Engineer: What is the target, and which sequences do we start from? I have these two.
Target, a protein N-acetyltransferase of the RimJ/RimL family from Marininema: MEDQAIHQESKQQFTIRKLKPTDAAAYREIRLRSLREHPEAFASDVEDSEAYNEDLSRFADQLQERPGQFLLGAIAQDGLLKGIAGLVQYDKKKLMHKGMLWGMYVAPEIRGHGMGRRLVDSVIEEARQIANLEQIYLCVVSDNHVAKGLYERIGFTTFGREPHAMKLGGQYLDEEHMVLFL
Starting binder, a 66-residue minibinder: MRELTREELEELKEVLKEFFGSAWPKALLWILSGGEAMELSSANAELWFLARSAYFDWRERYERRQ

A model of the two together, with the target as the first chain:
């Protein structure tokens, strides 16, 4: 062998970027996957969601560039969308200093490679470019120690806990309310 | 968000009924209040994003017709 191509253990290589309307099909697919895996983290209007989920143009509309909101996607080396995270700002003048991080999902096959941290860091970096935005809220189920730990290490702090925030399958789930000041 | 005329409001309501079904009055309330009427939760953040997206899409289409 003339060359020893040492394939170093490939670092997890992914690109984080804003999703665009042309990403609608991939976005729809990862949203449906995340809903199946984590129904507690999503809106519960199933009959409207079913009709909505069959109409790709409605997913594309979500990905239009709009002030004060975006969705980021983590694109793996194979071109597949493997993670998402979104941000949405409040619109009223007295409230537009606030935004909400939502829709955080990392596919199981790439968990443990730092993609969750990179996604949230990227949301924060993009949020700093939004006019008037000064703080980001998020909610996380209290028992999700992995996600809560990640947010705490990034600098989010808990400011509230809603007991019995959701009732799902006969179980009550509490939600932590967390904030990061930009 | 700017104040809507009565005609704009009625048109937006029809869009929200199609998009949100039975949740349309909540979506409208959040749009009109700029999110103020929304309790903080994971589920509501998603709905706010969706409602806000529907509003901007409607507004752009409406303004193009003017």
């Amino acid at each position: 062998m003339e060359d020893q191509a040492i394939h170093q253990e490939s670092k997890q290589q992914f690109t984080i970027r804003k999703l665009k309307p042309t990403d609608a099909a991939a976005y729809r697919e990862i949203r449906l996957r995340s809903l199946r895996e984590h129904p507690e983290a999503f809106a519960s209007d199933v009959e409207d969601s079913e009709a909505y989920n069959e109409d790709l143009s409605r997913f594309a509309d979500q990905l239009q560039e709009r002030p004060g909101q975006f969705l980021l996607g983590a694109i793996a080396q194979d071109g597949l969308l493997k993670g998402i995270a979104g941000l949405v700002q409040y619109d009223k003048k007295k409230l537009m200093h606030k935004g909400m991080l939502w829709g955080m999902y990392v596919a199981p096959e790439i968990r443990g490679h730092g993609m969750g941290r990179r996604l949230v860091d990227s949301v924060i970096e993009e949020a700093r470019q939004i006019a008037n935005l000064e703080q980001i809220y998020l909610c996380v189920v209290s028992d999700n120690h992995v996600a809560k730990g990640l947010y705490e290490r990034i600098g989010f702090t808990t400011f509230g806990r809603e007991p019995h925030a959701m009732k799902l399958g006969g179980q009550y789930l509490d939600e932590e309310h967390m904030v990061l000041f930009l | 968000m700017r104040e809507l005329t009565r005609e704009e409001l009625e048109e937006l309501k029809e869009v929200l009924k199609e998009f949100f079904g039975s949740a349309w009055p909540k979506a409208l309330l959040w749009i009109l209040s700029g999110g103020e009427a929304m309790e903080l939760s994971s589920a509501n953040a998603e709905l706010w994003f969706l409602a806000r997206s529907a509003y901007f899409d409607w507004r752009e289409r409406y303004e193009r017709r003017q």

Analyst: Enzymes of this family transfer acetyl groups to protein N-termini. The structures and binding effects we discuss are all computed; none has been measured. The site is mixed. Its greasy centre includes the target's Leu71, Val88, Met100, Trp102 and Tyr137, and around it lie charged residues: Arg58, Asp61, Arg66, Asp91 and Lys92. In the modelled starting complex, the binder's helix 3 covers the centre with Ala45, Trp48 and Phe49, while its Arg52 pairs with Asp91. The loop before that helix carries Gly34, Glu36 and Leu40.

Engineer: The first variant combines Ser33→Thr at the end of helix 2, Leu40→Phe in the loop and Arg52→Phe on helix 3. What happens?

Analyst: Predicted affinity is far lower, and the starting design stays. Before, Leu40 sat against the target's Met100, Tyr137, Cys139, Phe159 and His177, and Arg52 held Asp91 and Gln69. The model finds no trustworthy placement for the variant, so there are no new contacts to read. Losing Arg52's charge beside Asp91 may contribute, but the three mutations can't be separated.

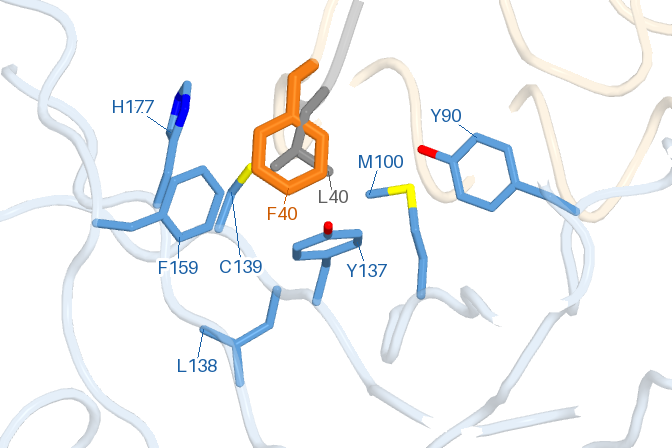
Leu40→Phe, with the old side chain gray, the new one orange and target residues including Met100, Tyr137 and Phe159 blue. These views use one predicted model apiece and draw its polar contacts as dashes; the text goes by what most predictions agree on, which may be fewer bonds.

Engineer: Next is a single mutation in the loop, Gly35→Leu.

Analyst: It is expected to hurt badly, so Gly35 remains. That glycine only grazes the target's Tyr90 and Leu95. With leucine the predicted pose is no longer reliable; a plausible reason is that the larger side chain has no room here.

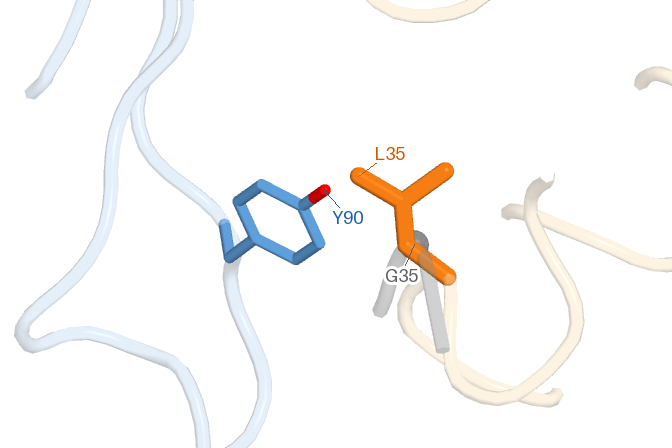
Gly35→Leu, shown with the target's Tyr90.

Engineer: And its neighbour, Gly34→Tyr?

Analyst: Predicted affinity is lower, and the mutation is dropped. Gly34 makes a backbone-to-backbone hydrogen bond with the target's Asp91. Tyr34 keeps it, adds another with Lys92 and lays its ring against both residues. Elsewhere, the binder's Ser42 loses its hydrogen bond to the backbone of Cys139. Perhaps the bulky ring disturbs the fit nearby, since the local contacts alone look favourable.

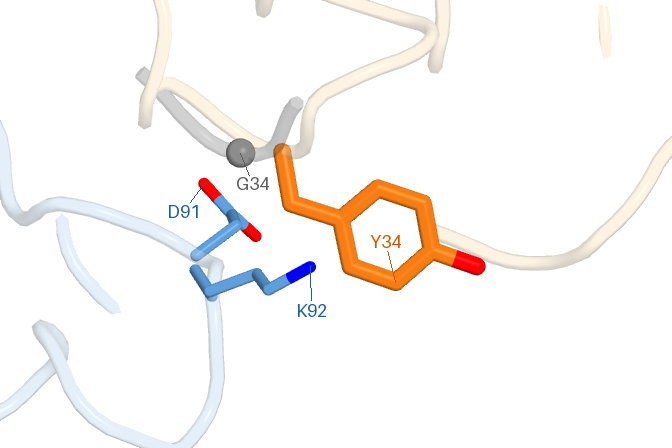
Gly34→Tyr, beside the target's Asp91 and Lys92.

Engineer: Now a triple: Phe20→Ile on helix 1, with Ala45→Asp and Arg61→Glu on helix 3.

Analyst: The prediction is much weaker binding, and none of the three is kept. Ala45 nestles against the target's Met100 and Trp102, Phe20 lies at the edge near Asp48, and Arg61 has no lasting contact. The variant has no dependable pose. A negative charge facing Met100 and Trp102 is a likely problem, though the blame can't be assigned to one mutation.

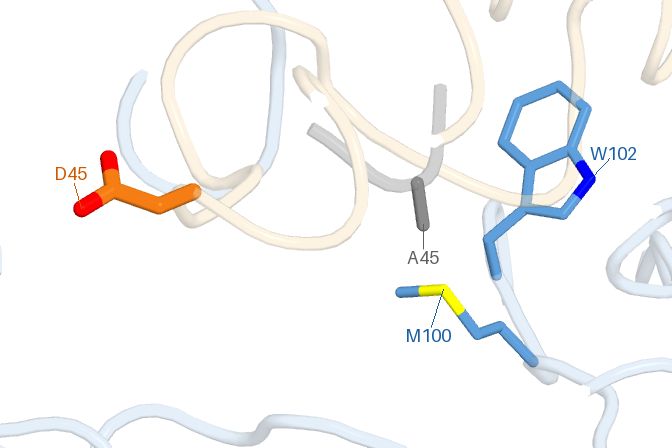
Ala45→Asp, laid onto the earlier design's pose, near the target's Met100 and Trp102.

Engineer: What about Asp57→Ser, further along helix 3?

Analyst: This one is expected to help, and Ser57 is carried forward in the best design so far. Asp57 sat close to the target's Asp61, two negative charges side by side. Ser57 instead hydrogen-bonds to Asp61 and Arg66. Removing the repulsion probably explains the gain.

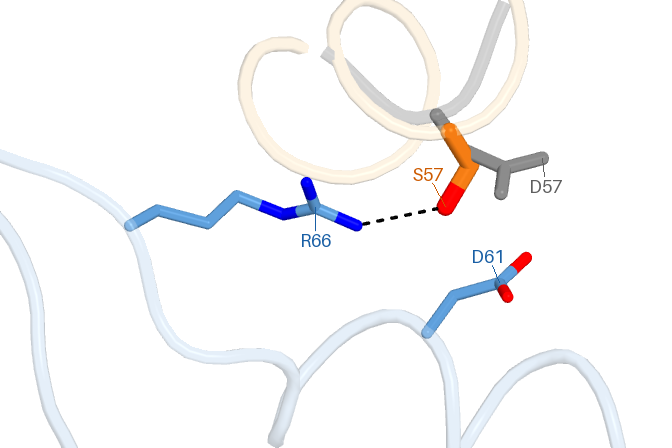
Asp57→Ser, with the target's Asp61 and Arg66.

Engineer: On top of Ser57, try Gly34→Met and Ser41→Ala in the loop, together with Arg52→Lys.

Analyst: Predicted affinity drops sharply, so all three are rejected. Gly34 was bonding through its backbone to Asp91 and Lys92, Ser41 was only near Cys139 and Glu175, and Arg52 was joined to Asp91, Gln69 and the backbone of Pro67. No credible pose emerges. Lysine keeps the positive charge but may not replace all of arginine's hydrogen bonds; the other two changes could matter just as much.

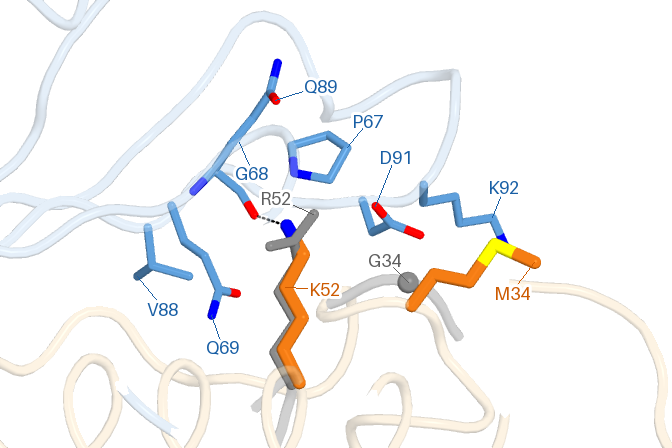
Arg52→Lys and Gly34→Met, among target residues including Pro67, Gln69, Asp91 and Lys92.

Engineer: Another triple: Phe19→Tyr on helix 1, Glu36→Asp in the loop and Phe49→Leu on helix 3.

Analyst: A large loss is predicted, and the best design so far is unchanged. Tyr19 still rests on the target's Arg58 and gains a hydrogen bond to Asp61. Asp36, however, loses Glu36's salt bridge with Lys92, and Leu49 gives up Leu71 while keeping Gln62, Gln69, Val88 and Trp102. The shorter acid and the smaller greasy side chain are both reasonable suspects.

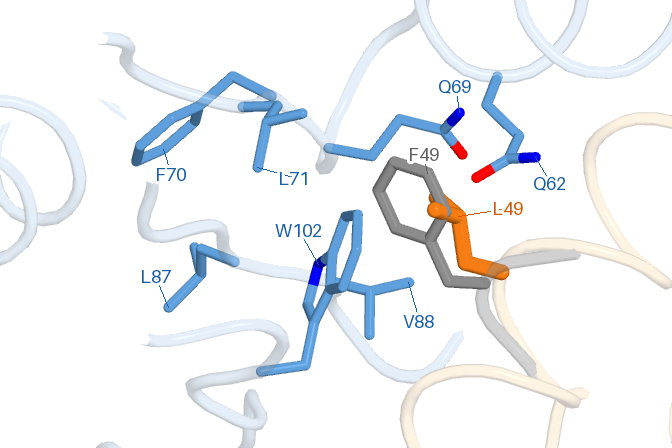
Phe49→Leu, with target residues including Leu71, Val88 and Trp102.

Engineer: Then Glu18→Trp, on helix 1.

Analyst: Predicted affinity is essentially level, and Glu18 stays. Glu18 forms a salt bridge with the target's Arg58; Trp18 stacks against the same residue instead. One favourable contact seems to replace another, since arginine can accept either a negative charge or an aromatic ring.

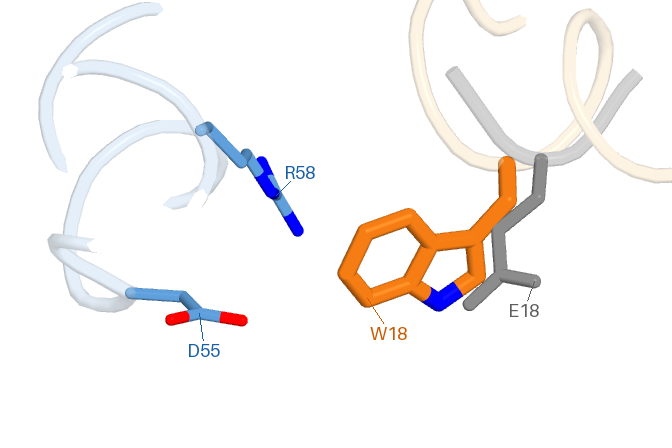
Glu18→Trp, near the target's Asp55 and Arg58.

Engineer: Does Phe19→Tyr do anything by itself?

Analyst: It makes no real difference to predicted affinity, so Phe19 remains. Tyr19 keeps the contact with the target's Arg58 and adds a hydrogen bond to Asp61. That extra bond may simply be worth little at this polar edge.

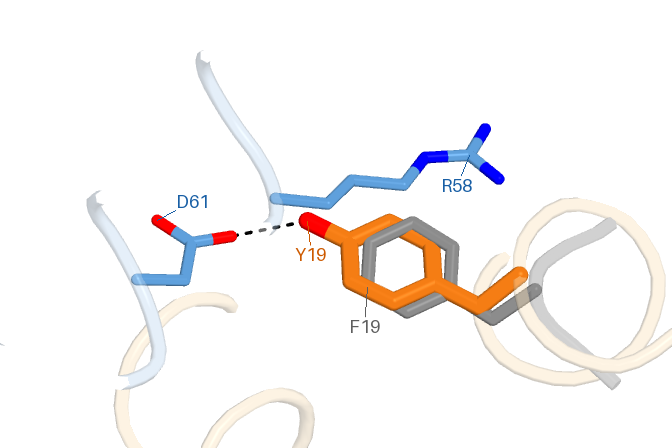
Phe19→Tyr, with the target's Arg58 and Asp61.

Engineer: A bolder set: Phe19→Arg, Leu40→Pro and Trp48→Tyr.

Analyst: Together they are expected to help, and all three are carried forward. Arg19 forms a salt bridge with the target's Asp61, though it also lies near the like-charged Arg58. Pro40 touches only Met100 and Tyr137, fewer residues than Leu40 did. Tyr48 keeps Val88, loses Met100 and the backbone of Gln89, and hydrogen-bonds to Asp91. The new polar links at Asp61 and Asp91 may outweigh the lost contacts, but the shares are unknown.

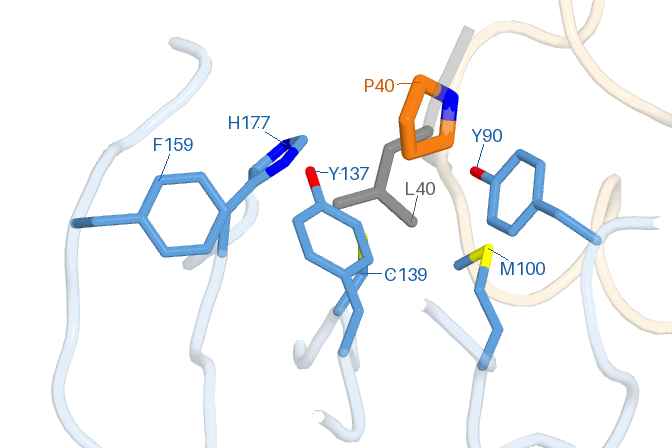
Leu40→Pro, with target residues including Met100, Tyr137 and Phe159.

Engineer: From there, Gly34→Gln, Pro40→Trp and Arg52→Ser?

Analyst: Much lower predicted affinity, so the previous residues stay. Trp40 reaches more of the target than Pro40, adding Leu138, Cys139, Phe159 and His177, and Gln34 gains a hydrogen bond to Asp91. Ser52, though, merely brushes Gln69, and the salt bridge with Asp91 is gone. That missing charge pair is a fair explanation, with the other two mutations still in doubt.

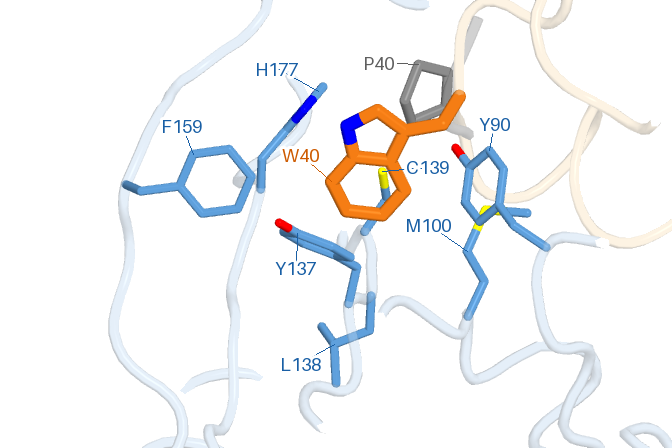
Pro40→Trp, with target residues including Met100, Tyr137, Phe159 and His177.

Engineer: Suppose three positions go back: Arg19→Phe, Pro40→Leu and Ser57→Asp, with Tyr48 kept.

Analyst: That is expected to hurt a great deal, and the reversal is refused. Phe19 loses the salt bridge with the target's Asp61, and Asp57 again faces that same acid. Leu40 regains Cys139, Phe159 and His177. The likely cost is electrostatic, at Asp61, although the variant doesn't divide it between positions.

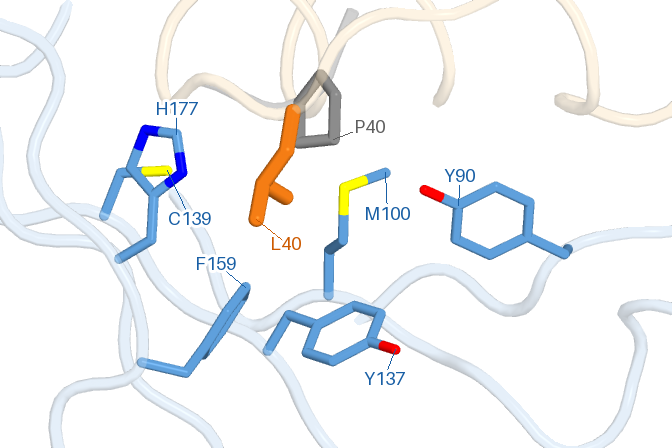
Pro40→Leu, with target residues including Met100, Tyr137 and Phe159.

Engineer: Trp30→Tyr sits on helix 2, away from the interface. Does it matter?

Analyst: Predicted affinity is higher, and Tyr30 joins the best design so far. Neither side chain has a lasting contact with the target. Elsewhere, the binder's Tyr48 now also meets Tyr90, while Ser42 loses its bond to the backbone of Cys139. These contacts don't explain the gain.

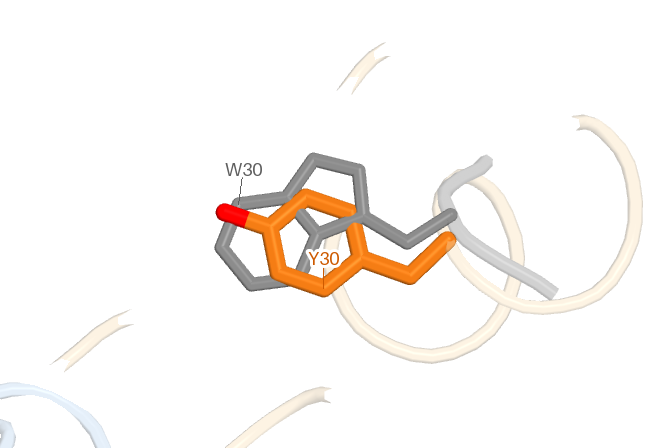
Trp30→Tyr, with no target residue close enough to be drawn.

Engineer: Next, Ser33→Thr, Glu36→Ala and Ala45→Gly together.

Analyst: The prediction is a severe loss, and none is adopted. Thr33 stays only marginally near Lys92, as Ser33 was. Ala36 gives up Glu36's salt bridges with the target's Lys92 and Lys94, and Gly45 has just slight contact with Met100 and Trp102. Loss of the negative charge beside two lysines probably matters, but Gly45 could share the blame.

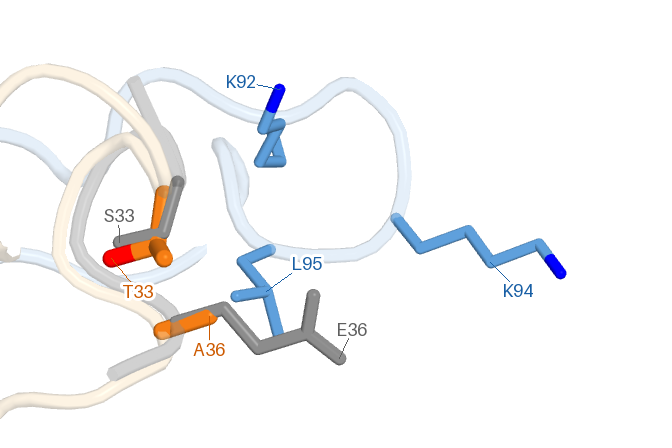
Glu36→Ala and Ser33→Thr, with the target's Lys92, Lys94 and Leu95.

Engineer: And Phe20→Val, on helix 1?

Analyst: Hardly any change in predicted affinity, so Phe20 stays. It has no firm target contact, and Val20 only skims Tyr52. A position this peripheral plausibly has little influence.

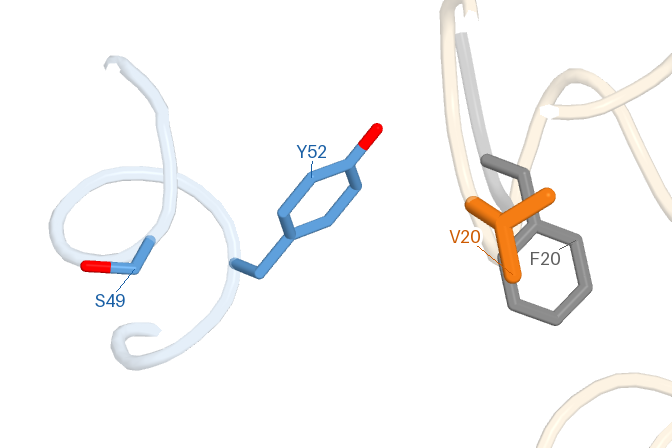
Phe20→Val, near the target's Ser49 and Tyr52.

Engineer: Which design is left standing?

Analyst: The one carrying Arg19, Tyr30, Pro40, Tyr48 and Ser57, with predicted affinity far higher than the start.
Final design: MRELTREELEELKEVLKERFGSAWPKALLYILSGGEAMEPSSANAELYFLARSAYFSWRERYERRQ

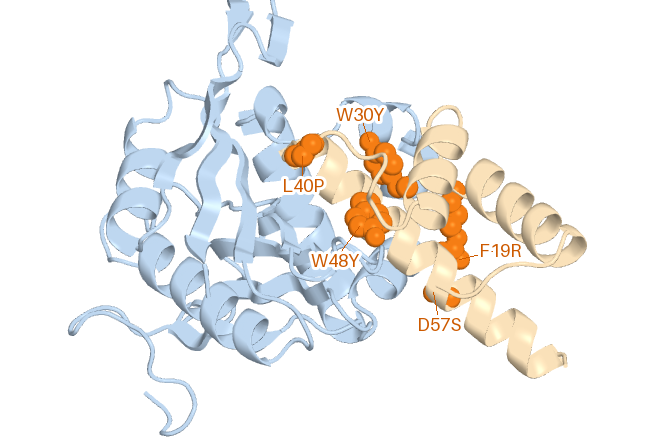
The whole final complex, target pale blue and binder pale orange, with the side chains that differ from the start as orange spheres.

Engineer: So what does this target want from a binder?

Analyst: The predictions favor a greasy centre with matched charges around it. On helix 3, Phe49 fills the pocket by Leu71, Val88 and Trp102, and small Ala45 suits Met100 and Trp102; their replacements all came in losing combinations, so that is suggestive only. Arg52 looks valuable against Asp91, as phenylalanine, lysine and serine each appeared in a variant that fell far behind, though never alone.

The clearest lesson is at 57: a small polar serine is favoured over an acid facing Asp61. At 19, tyrosine matches phenylalanine, while arginine did well only as part of a set. Glu36 suits Lys92 and Lys94. At 40, more contact did not bring better predictions, and proline's own share is unknown.

Avoid bulk at Gly34 and Gly35, where single mutations were predicted to hurt, and avoid acids beside Asp61. Tyr30 is worth keeping, even though its benefit remains unexplained.